The target is a DUF2195 family protein from Massilia, possibly a single domain of it.

Target sequence: MMVIRSKLIQSAVLAVLGGGAAVSSAHAGEVTFQNSLRACVTITDVKISTQANLVLASTNIQMRKSIAECRCLSAVANYTSSVDAGGVRDVLQSGSIVLLSGGAKTFVLASDPTSVANKRVQVTLSCAGPL

Starting nanobody (VHH), numbered sequentially along the chain: QVKLQQSGGGLVQPGGSLRLSCAASESIPDVIEEGWYRQAPGNQRELVATIFPGGPPMYADSVKGRFTISRDNAKNTVYLQMNNLEPGDTAVYYCNLAKFDEFGGVDNYWGQGTQVTVSS

In silico complex, binder last:
């Protein structure tokens, strides 16, 4: 299954690939964003990496309009990173991201690369707190 | 270390007005937003109003048209003007300042709280 990189933590050989390729041996199968703020912000240029056991999604955020227009009362938005483990949603990380302006934004998906290995990762972006 | 000192508040009749103040001990760099929260007994703390650099003020639906958040940059002070007060506005009001920490995360600072009581 070494030819289907996105589906596979590809074995001990992948640890030898160095850098980002070694990340592929323990990498997420597919990362998707459930962007509830999509009328206000666009998430682009998603790149998955591992640094010091953190699984990261480096992104570029484009602000179409203020998230106040998406009914947020705070410029600090929330996200969760989760995987489907046997039909149960397993939340790996919860965090915040400041959406005052666009540009480079990094999401922490997991603190242990094995928790995302060969799993579909869902990142949910939403307003902070109750609406 | 940021310190927020609140003033204002008190007892007022329905339909009355109050102005809350929240003074920061110094000019604060890297501010994300400043705001007012309130907490009535038995309830969760809820966001009332926010203001941030370069953006419009934001208000909870329950206070739109009655409350106004504003900032005096020279005094490092944020205000909440509360008009046409109702008994449902009775709560402890807290100011909040959110700023970036040195690692790009968010630090939150809170004032000590100010009681507002709307009663006939």
């Amino acid at each position: 299954m070494m030819v289907i990189r996105s589906k596979l933590i590809q074995s001990a050989v992948l640890a030898v690939l160095g850098g980002g390729a070694a990340v592929s041996s323990a990498h997420a199968g597919e990362v998707t964003f459930q962007n509830s703020l999509r009328a206000c912000v666009t998430i682009t240029d998603v790149k998955i990496s591992t640094q010091a056991n953190l699984v990261l999604a480096s992104t570029n955020i484009q602000m179409r309009k203020s998230i106040a227009e998406c009914r947020c009362l705070s410029a600090v938005a929330n996200y969760t990173s989760s995987v489907d483990a046997g039909g149960v949603r397993d939340v790996l990380q919860s965090g915040s991201i400041v959406l005052l302006s666009g540009g480079a934004k990094t999401f922490v998906l997991a603190s242990d690369p094995t928790s995302v290995a060969n799993k579909r990762v869902q990142v949910t972006l939403s307003c902070a707190g109750p609406l | 270390q940021v310190k927020l000192q609140q003033s204002g508040g008190g007892l007022v009749q329905p339909g009355g007005s109050l102005r809350l103040s929240c003074a920061a001990s110094e000019s604060i760099p890297d501010v994300i937003e400043e705001g007012w929260y309130r907490q009535a007994p038995g309830n969760q703390r809820e966001l009332v109003a926010t203001i941030f650099p370069g953006g419009p003020p934001m208000y909870a639906d329950s206070v739109k048209g009655r409350f106004t958040i504003s900032r005096d940059n020279a005094k490092n002070t944020v205000y909440l003007q509360m008009n046409n007060l109702e008994p449902g506005d009775t709560a402890v009001y807290y100011c909040n300042l959110a700023k970036f920490d040195e690692f790009g995360g968010v630090d939150n600072y809170w004032g000590q709280g100010t009681q507002v009581t709307v009663s006939s």

All structures and effects described here come from computation, not from experiment.

## Round 1: positions 52 and 100

The binder receives Phe52→Pro + Phe100→Trp. Its Phe52, in CDR2, rests on target Leu100, and its Phe100, in CDR3, on target Val98. Predicted affinity following these mutations falls sharply against the starting design, the first baseline. No reliable pose emerges. Proline may stiffen the loop unfavorably, or tryptophan may be too bulky, but the two effects cannot be separated.

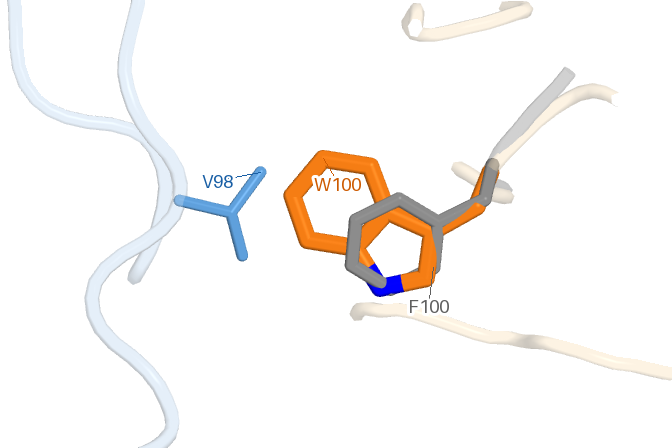
Binder Phe100→Trp by target Val98, overlaid on the earlier pose, with the old side chain gray, the new one orange and target residues blue. Here and below, any dashes link polar atoms that lie close in one sampled model; only those that persist from model to model count as bonds in the text.

## Round 2: positions 32, 33 and 52

Next comes Ile32→Phe + Glu33→Asp + Phe52→Leu. In CDR1, Ile32 lies against target Val98 and Leu100, while Glu33 hydrogen-bonds to target Ser74 and the Ala75 backbone. Binder Phe52 covers target Leu100. The binder bearing these mutations is predicted to stick far worse than the baseline, and its placement is uncertain. Aspartate keeps the charge but is shorter, so lost reach is one possible cause.

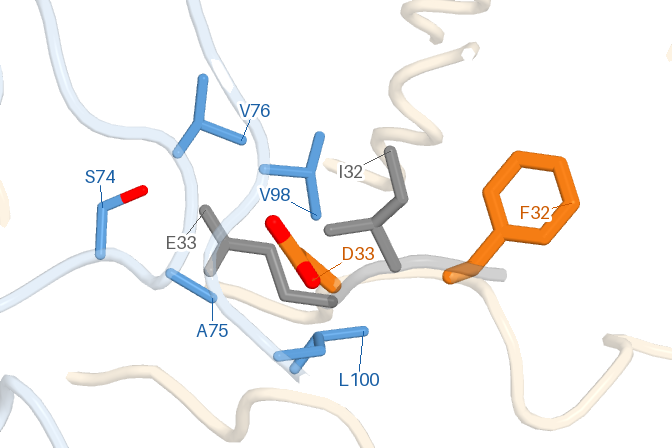
Binder Ile32→Phe + Glu33→Asp, overlaid on the earlier pose near target Ser74, Ala75, Val98 and Leu100.

## Round 3: positions 33, 50 and 100

Glu33→Ile + Thr50→Met + Phe100→Tyr alters the binder's partners for target Ser74 and Ala75, the Leu73 backbone, and Val98, respectively. The mutations leave a much weaker predicted binder, with no dependable pose. Neither isoleucine nor methionine can reproduce the side-chain hydrogen bonds of the residue it replaces, which may account for the loss.

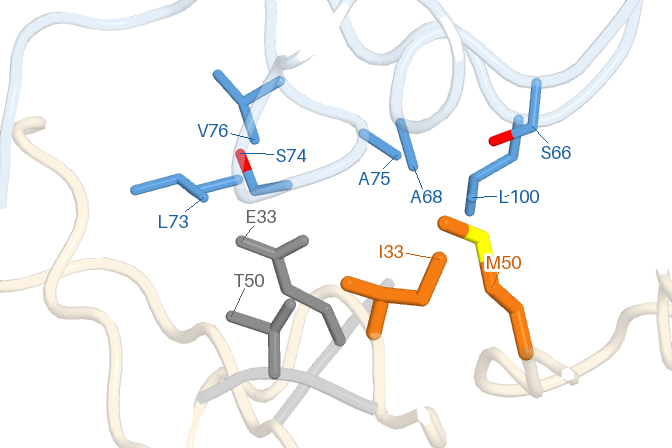
Binder Glu33→Ile + Thr50→Met near target Leu73, Ser74 and Ala75.

## Round 4: positions 59 and 106

Tyr59→Leu + Val106→Ile changes two marginal binder residues: Tyr59 in CDR2 grazes target Leu73, and Val106 in CDR3 grazes target Val98. Predicted affinity increases relative to the baseline, and both mutations are kept. Leu59 remains marginal, but Ile106 packs against the target strand residues Val76 and Val98. Its extra carbon plausibly fills space over this hydrophobic patch, although it is not tested alone.

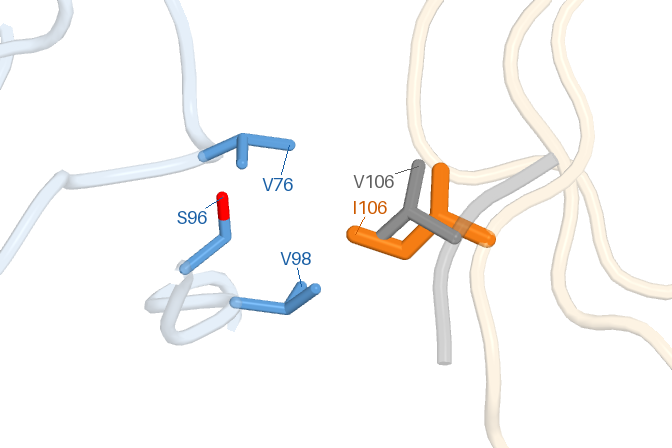
Binder Val106→Ile beside target Val76, Ser96 and Val98.

## Round 5: positions 52 and 58

Phe52→Tyr + Met58→Tyr acts on CDR2, where Phe52 meets target Leu100 and Met58 lies across target Ala68, Leu73 and Ser74. This variant is expected to stick far worse than the baseline. It cannot be placed with confidence. A rigid ring may fit poorly where flexible methionine sits, and the pairing leaves the effect of Tyr52 itself unresolved.

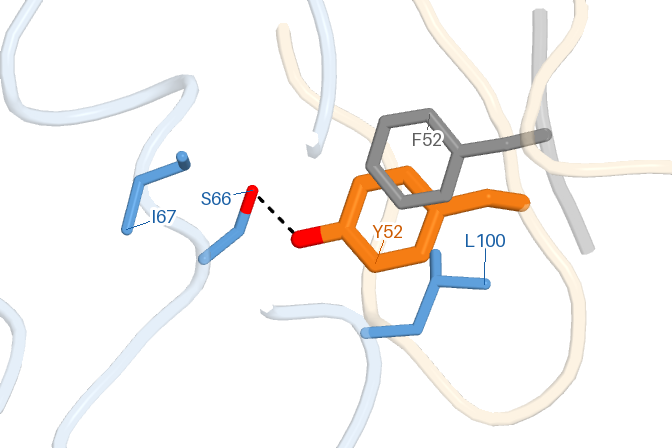
Binder Phe52→Tyr near target Ser66, Ile67 and Leu100.

## Round 6: positions 58 and 59

In Met58→Ile + Leu59→Arg, the binder exchanges its contact with target Ala68, Leu73 and Ser74, along with a neighbor that only brushes Leu73. The pair leaves a weaker predicted binder. Ile58 retains Ala68 and Leu73 but loses Ser74, and Arg59 finds no stable partner. Binder Glu33 picks up target Leu131, but Thr50 loses its hydrogen bond and framework Asp61 loses a salt bridge to target Arg71. Shorter, branched isoleucine may seat this region less well.

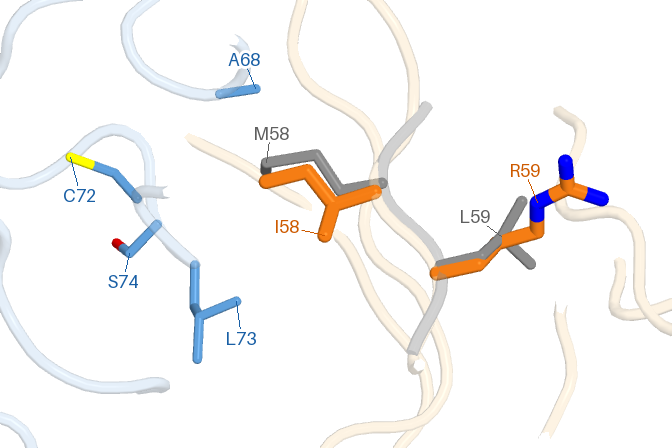
Binder Met58→Ile + Leu59→Arg near target Ala68, Leu73 and Ser74, with the old binder overlaid on the new pose.

## Round 7: positions 33 and 100

Glu33→Phe + Phe100→Ile replaces the binder's hydrogen bonds to target Ser74 and Ala75 and its ring on target Val98. Computed affinity decreases with the baseline as reference, and no convincing pose is found. Phenylalanine offers nothing to the polar groups that glutamate engages, a likely cost, though the smaller residue at binder position 100 may contribute.

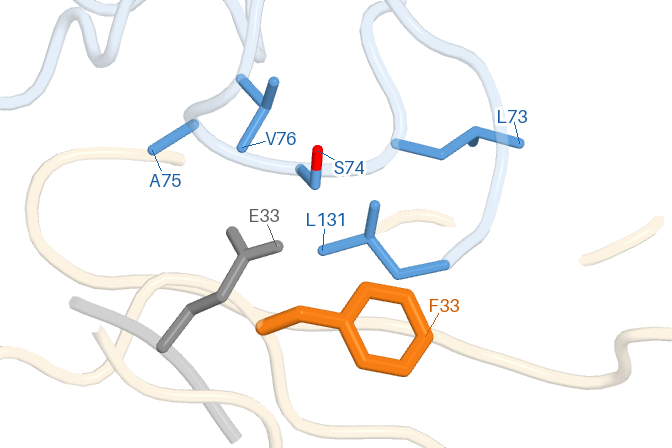
Binder Glu33→Phe near target Leu73, Ser74, Ala75 and Leu131.

## Round 8: positions 58 and 100

Met58→Tyr + Phe100→Leu involves the binder residues lying on target Ala68, Leu73 and Ser74 and on Val98. The resulting binder is predicted to hold less well than the baseline. The pose moves: Tyr58 meets target Leu73 and Pro130, and the binder's new leucine meets target Val98 and Leu100. Binder Ile32 trades target Leu100 for packing and a backbone hydrogen bond with Ala75. Binder Glu33 reaches Pro130 but loses its hydrogen bonds, which the new contacts apparently fail to offset.

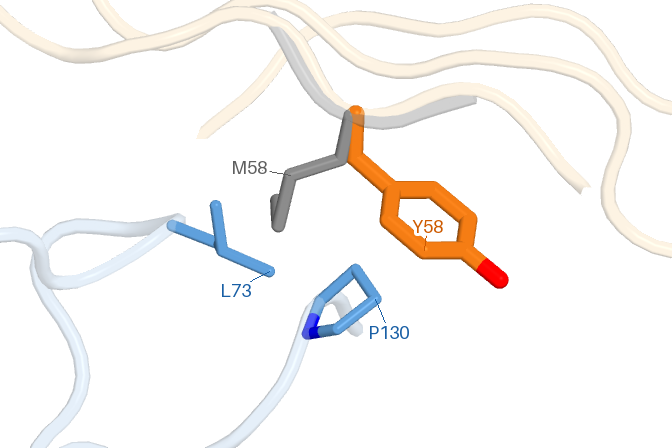
Binder Met58→Tyr by target Leu73 and Pro130, with the old binder overlaid on the new pose.

## Round 9: positions 53 and 98

Pro53→Gly + Ala98→Leu changes a CDR2 proline that skims target Leu100 and a CDR3 alanine with no lasting contact. These mutations leave a stronger predicted binder and enter the baseline. Gly53 only skims target Ser66 and Leu100, and binder Leu98 skims Val76. However, the pose shifts, and binder Phe52 gains target Ile67, Ala68 and Leu73, while the Asp61 salt bridge is lost. Glycine may free the loop to seat the neighboring ring, though a role for Leu98 cannot be excluded.

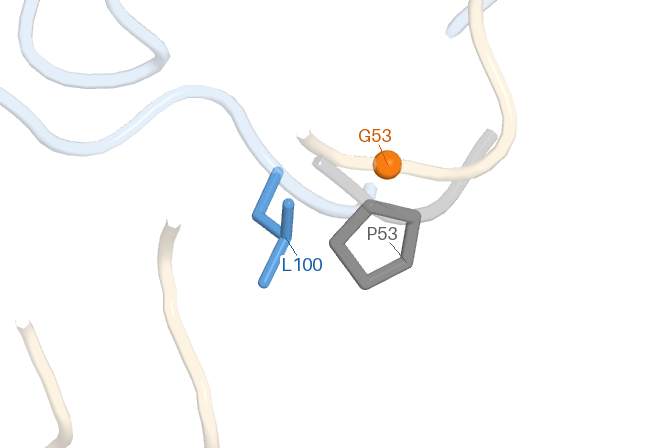
Binder Pro53→Gly near target Leu100, with the old binder overlaid on the new pose.

## Round 10: positions 32, 33 and 52

The binder now takes Ile32→Val + Glu33→Ile + Phe52→Ile. Ile32 touches target Val98, Glu33 bonds to target Ser74 and Ala75, and Phe52 nestles among target Ile67, Ala68 and Leu73 to Ala75. Predicted affinity drops steeply from the baseline, and the pose is unresolved. Shrinking two hydrophobic side chains while removing a polar anchor probably strips away too much complementarity.

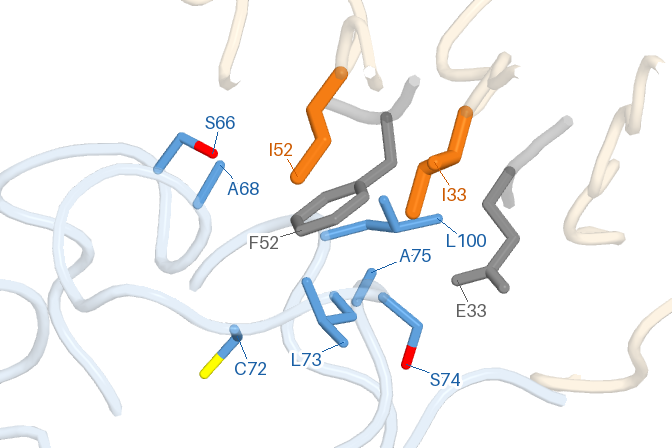
Binder Phe52→Ile + Glu33→Ile near target Ala68, Leu73, Ser74 and Ala75.

## Round 11: positions 52, 59 and 106

Phe52→Leu + Leu59→Phe + Ile106→Val changes the same ring and two binder residues now in light contact, Leu59 with target Leu73 and Ile106 with target Val76 and Val98. The binder bearing them is predicted to stick much worse than the baseline. No trustworthy pose results. Since Phe52 has by far the broadest contact, losing its flat surface is the likeliest cause.

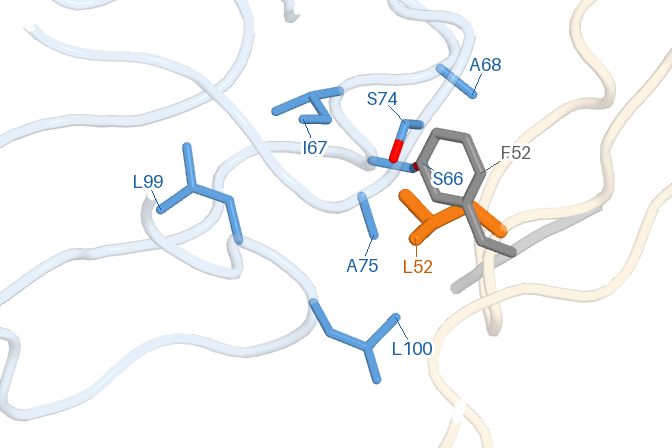
Binder Phe52→Leu, overlaid on the earlier pose near target Ile67, Ala68, Ser74 and Ala75.

## Round 12: positions 52 and 54

Phe52→Tyr + Gly54→Asp modifies the ring between target Ile67, Ala68 and Leu73 to Ala75, plus a CDR2 glycine with no regular partner. The pair leaves a stronger predicted binder, which becomes the baseline. Tyr52 keeps most of the packing, exchanges target Leu73 for Leu100, and hydrogen-bonds to the backbones of target Ala68 and Cys72. Asp54 makes no steady contact, so the added hydroxyl is the probable source of the gain. Round 5 differs in having Tyr58 and lacking the round 9 mutations, suggesting that context matters.

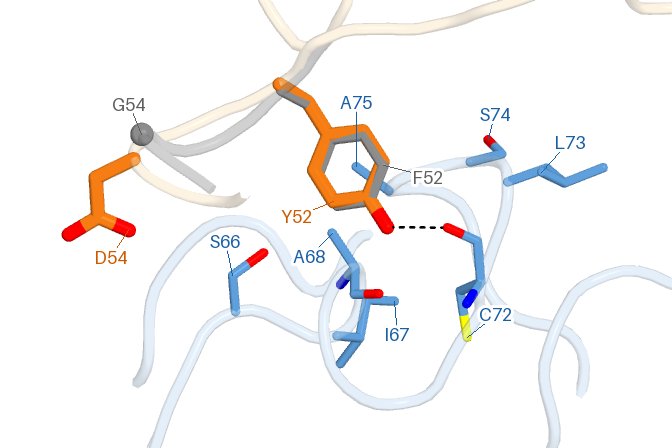
Binder Phe52→Tyr + Gly54→Asp near target Ile67, Ala68 and Cys72, with the old binder overlaid on the new pose.

## Round 13: positions 28, 57 and 107

Ile28→Val + Pro57→Thr + Asp107→Glu changes one residue in each CDR, none in steady contact with the target. Modelled affinity increases over the baseline, and all three are retained. The new residues also lack stable contacts, but the pose adjusts. Binder Tyr52 adds a hydrogen bond to the target Ser74 backbone, Asp54 settles on target Leu100, and Pro56 draws away from target Ala68 and Glu69. The benefit seems indirect and cannot be assigned to one mutation.

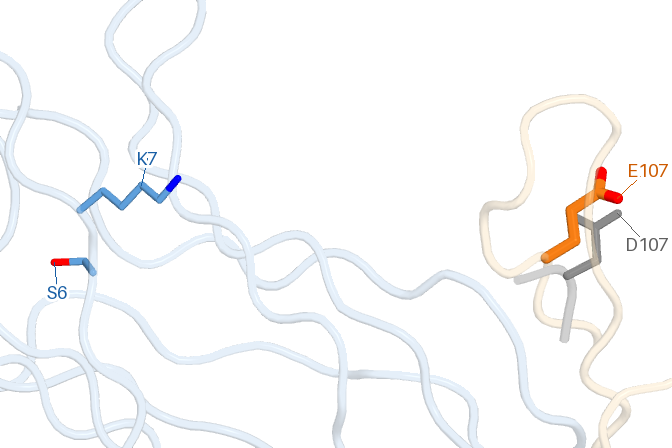
Binder Asp107→Glu, shown with target Ser6 and Lys7.

## Round 14: positions 33 and 58

Glu33→Asn + Met58→Tyr replaces the binder's partner for target Ser74 and Ala75 and the methionine now spanning target Ala68, Arg71, Cys72 and Leu73. This binder is expected to stick far worse than the baseline. In a shifted pose, Asn33 keeps the Ala75 hydrogen bond but not the one to Ser74, and Tyr58 touches only Leu73. Binder Tyr37 and Leu98 gain contact with target Leu131, apparently a poor exchange for what the longer, flexible side chains provide.

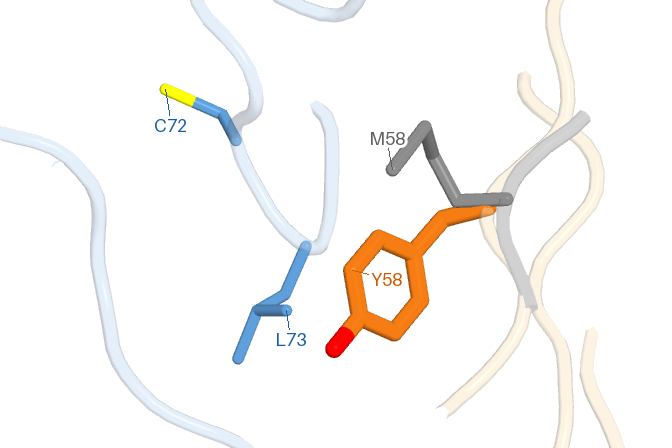
Binder Met58→Tyr by target Cys72 and Leu73, with the old binder overlaid on the new pose.

## Round 15: positions 54 and 56

Asp54→Leu + Pro56→Lys alters CDR2, where Asp54 rests on target Leu100 and Pro56 lightly touches target Ser66 and Ala68. The mutations leave a weaker predicted binder. Leu54 still packs against Leu100, and Lys56 forms a salt bridge with target Glu69, so the contacts do not explain the decline. A change in the loop's preferred shape is one possibility.

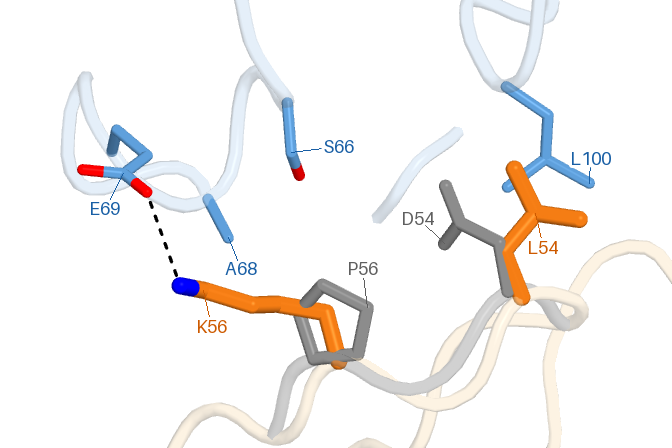
Binder Pro56→Lys + Asp54→Leu near target Ser66, Ala68, Glu69 and Leu100.

## Round 16: positions 52, 53 and 58

The binder receives Tyr52→Asn + Gly53→Phe + Met58→Trp. Tyr52 combines broad packing with bonds to the backbones of target Ala68, Cys72 and Ser74, Gly53 grazes target Leu100, and Met58 spans target Ala68 and Arg71 to Leu73. Predicted affinity falls far below the baseline, with no credible pose. Asparagine probably cannot fill the tyrosine's place, and the two large rings may crowd the loop.

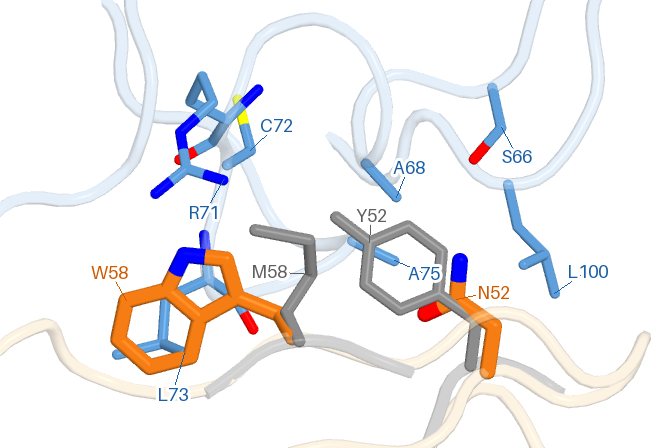
Binder Tyr52→Asn + Met58→Trp, overlaid on the earlier pose near target Ala68, Arg71, Cys72 and Leu73.

## What the predictions favor

The best design is the baseline from round 13, which has a confidently modelled interface and is predicted to bind far better than the start. It carries Ile28→Val + Phe52→Tyr + Pro53→Gly + Gly54→Asp + Pro57→Thr + Tyr59→Leu + Ala98→Leu + Val106→Ile + Asp107→Glu.

Final sequence: QVKLQQSGGGLVQPGGSLRLSCAASESVPDVIEEGWYRQAPGNQRELVATIYGDGPTMLADSVKGRFTISRDNAKNTVYLQMNNLEPGDTAVYYCNLLKFDEFGGIENYWGQGTQVTVSS

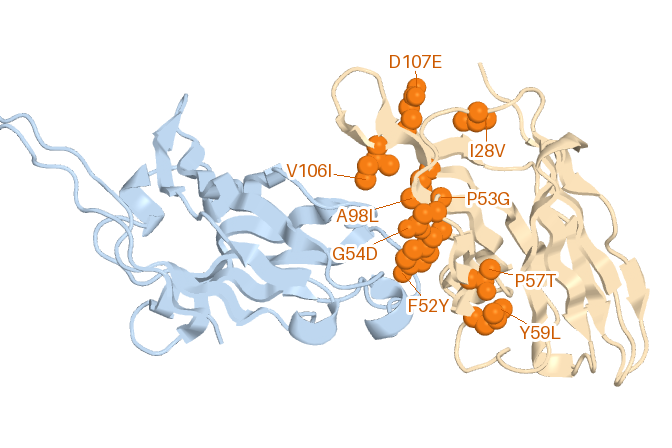
The final complex, with the target pale blue, the binder pale orange and side chains that differ from the start as orange spheres.

The predictions favor a binder that grips the target's Ile67 to Ala75 stretch with both packing and backbone hydrogen bonds. Binder Tyr52 does both, with flexible Gly53 beside it. Glu33 supplies a long polar side chain for target Ser74 and Ala75, and Thr50 a small hydroxyl-bearing one for the Leu73 backbone. Unbranched Met58 lies across this stretch, and framework Leu47 helps cover Leu73.

The target's Val76 and Val98 patch suits hydrophobic side chains, supplied by binder Ile32, Phe100 and Ile106. At the edges, binder Asp54 rests on target Leu100, and Asp61 again pairs with target Arg71, although binder Lys64 places a like charge nearby.

The changes to avoid are removing the ring at binder position 52, shortening Glu33 or making it hydrophobic, and putting a branched or aromatic residue at 58. Every such variant has lower predicted affinity, though always in combination with other mutations. A new salt bridge is no guarantee of a gain, whereas mutations at the margins can be favored when the central side chains end up better seated.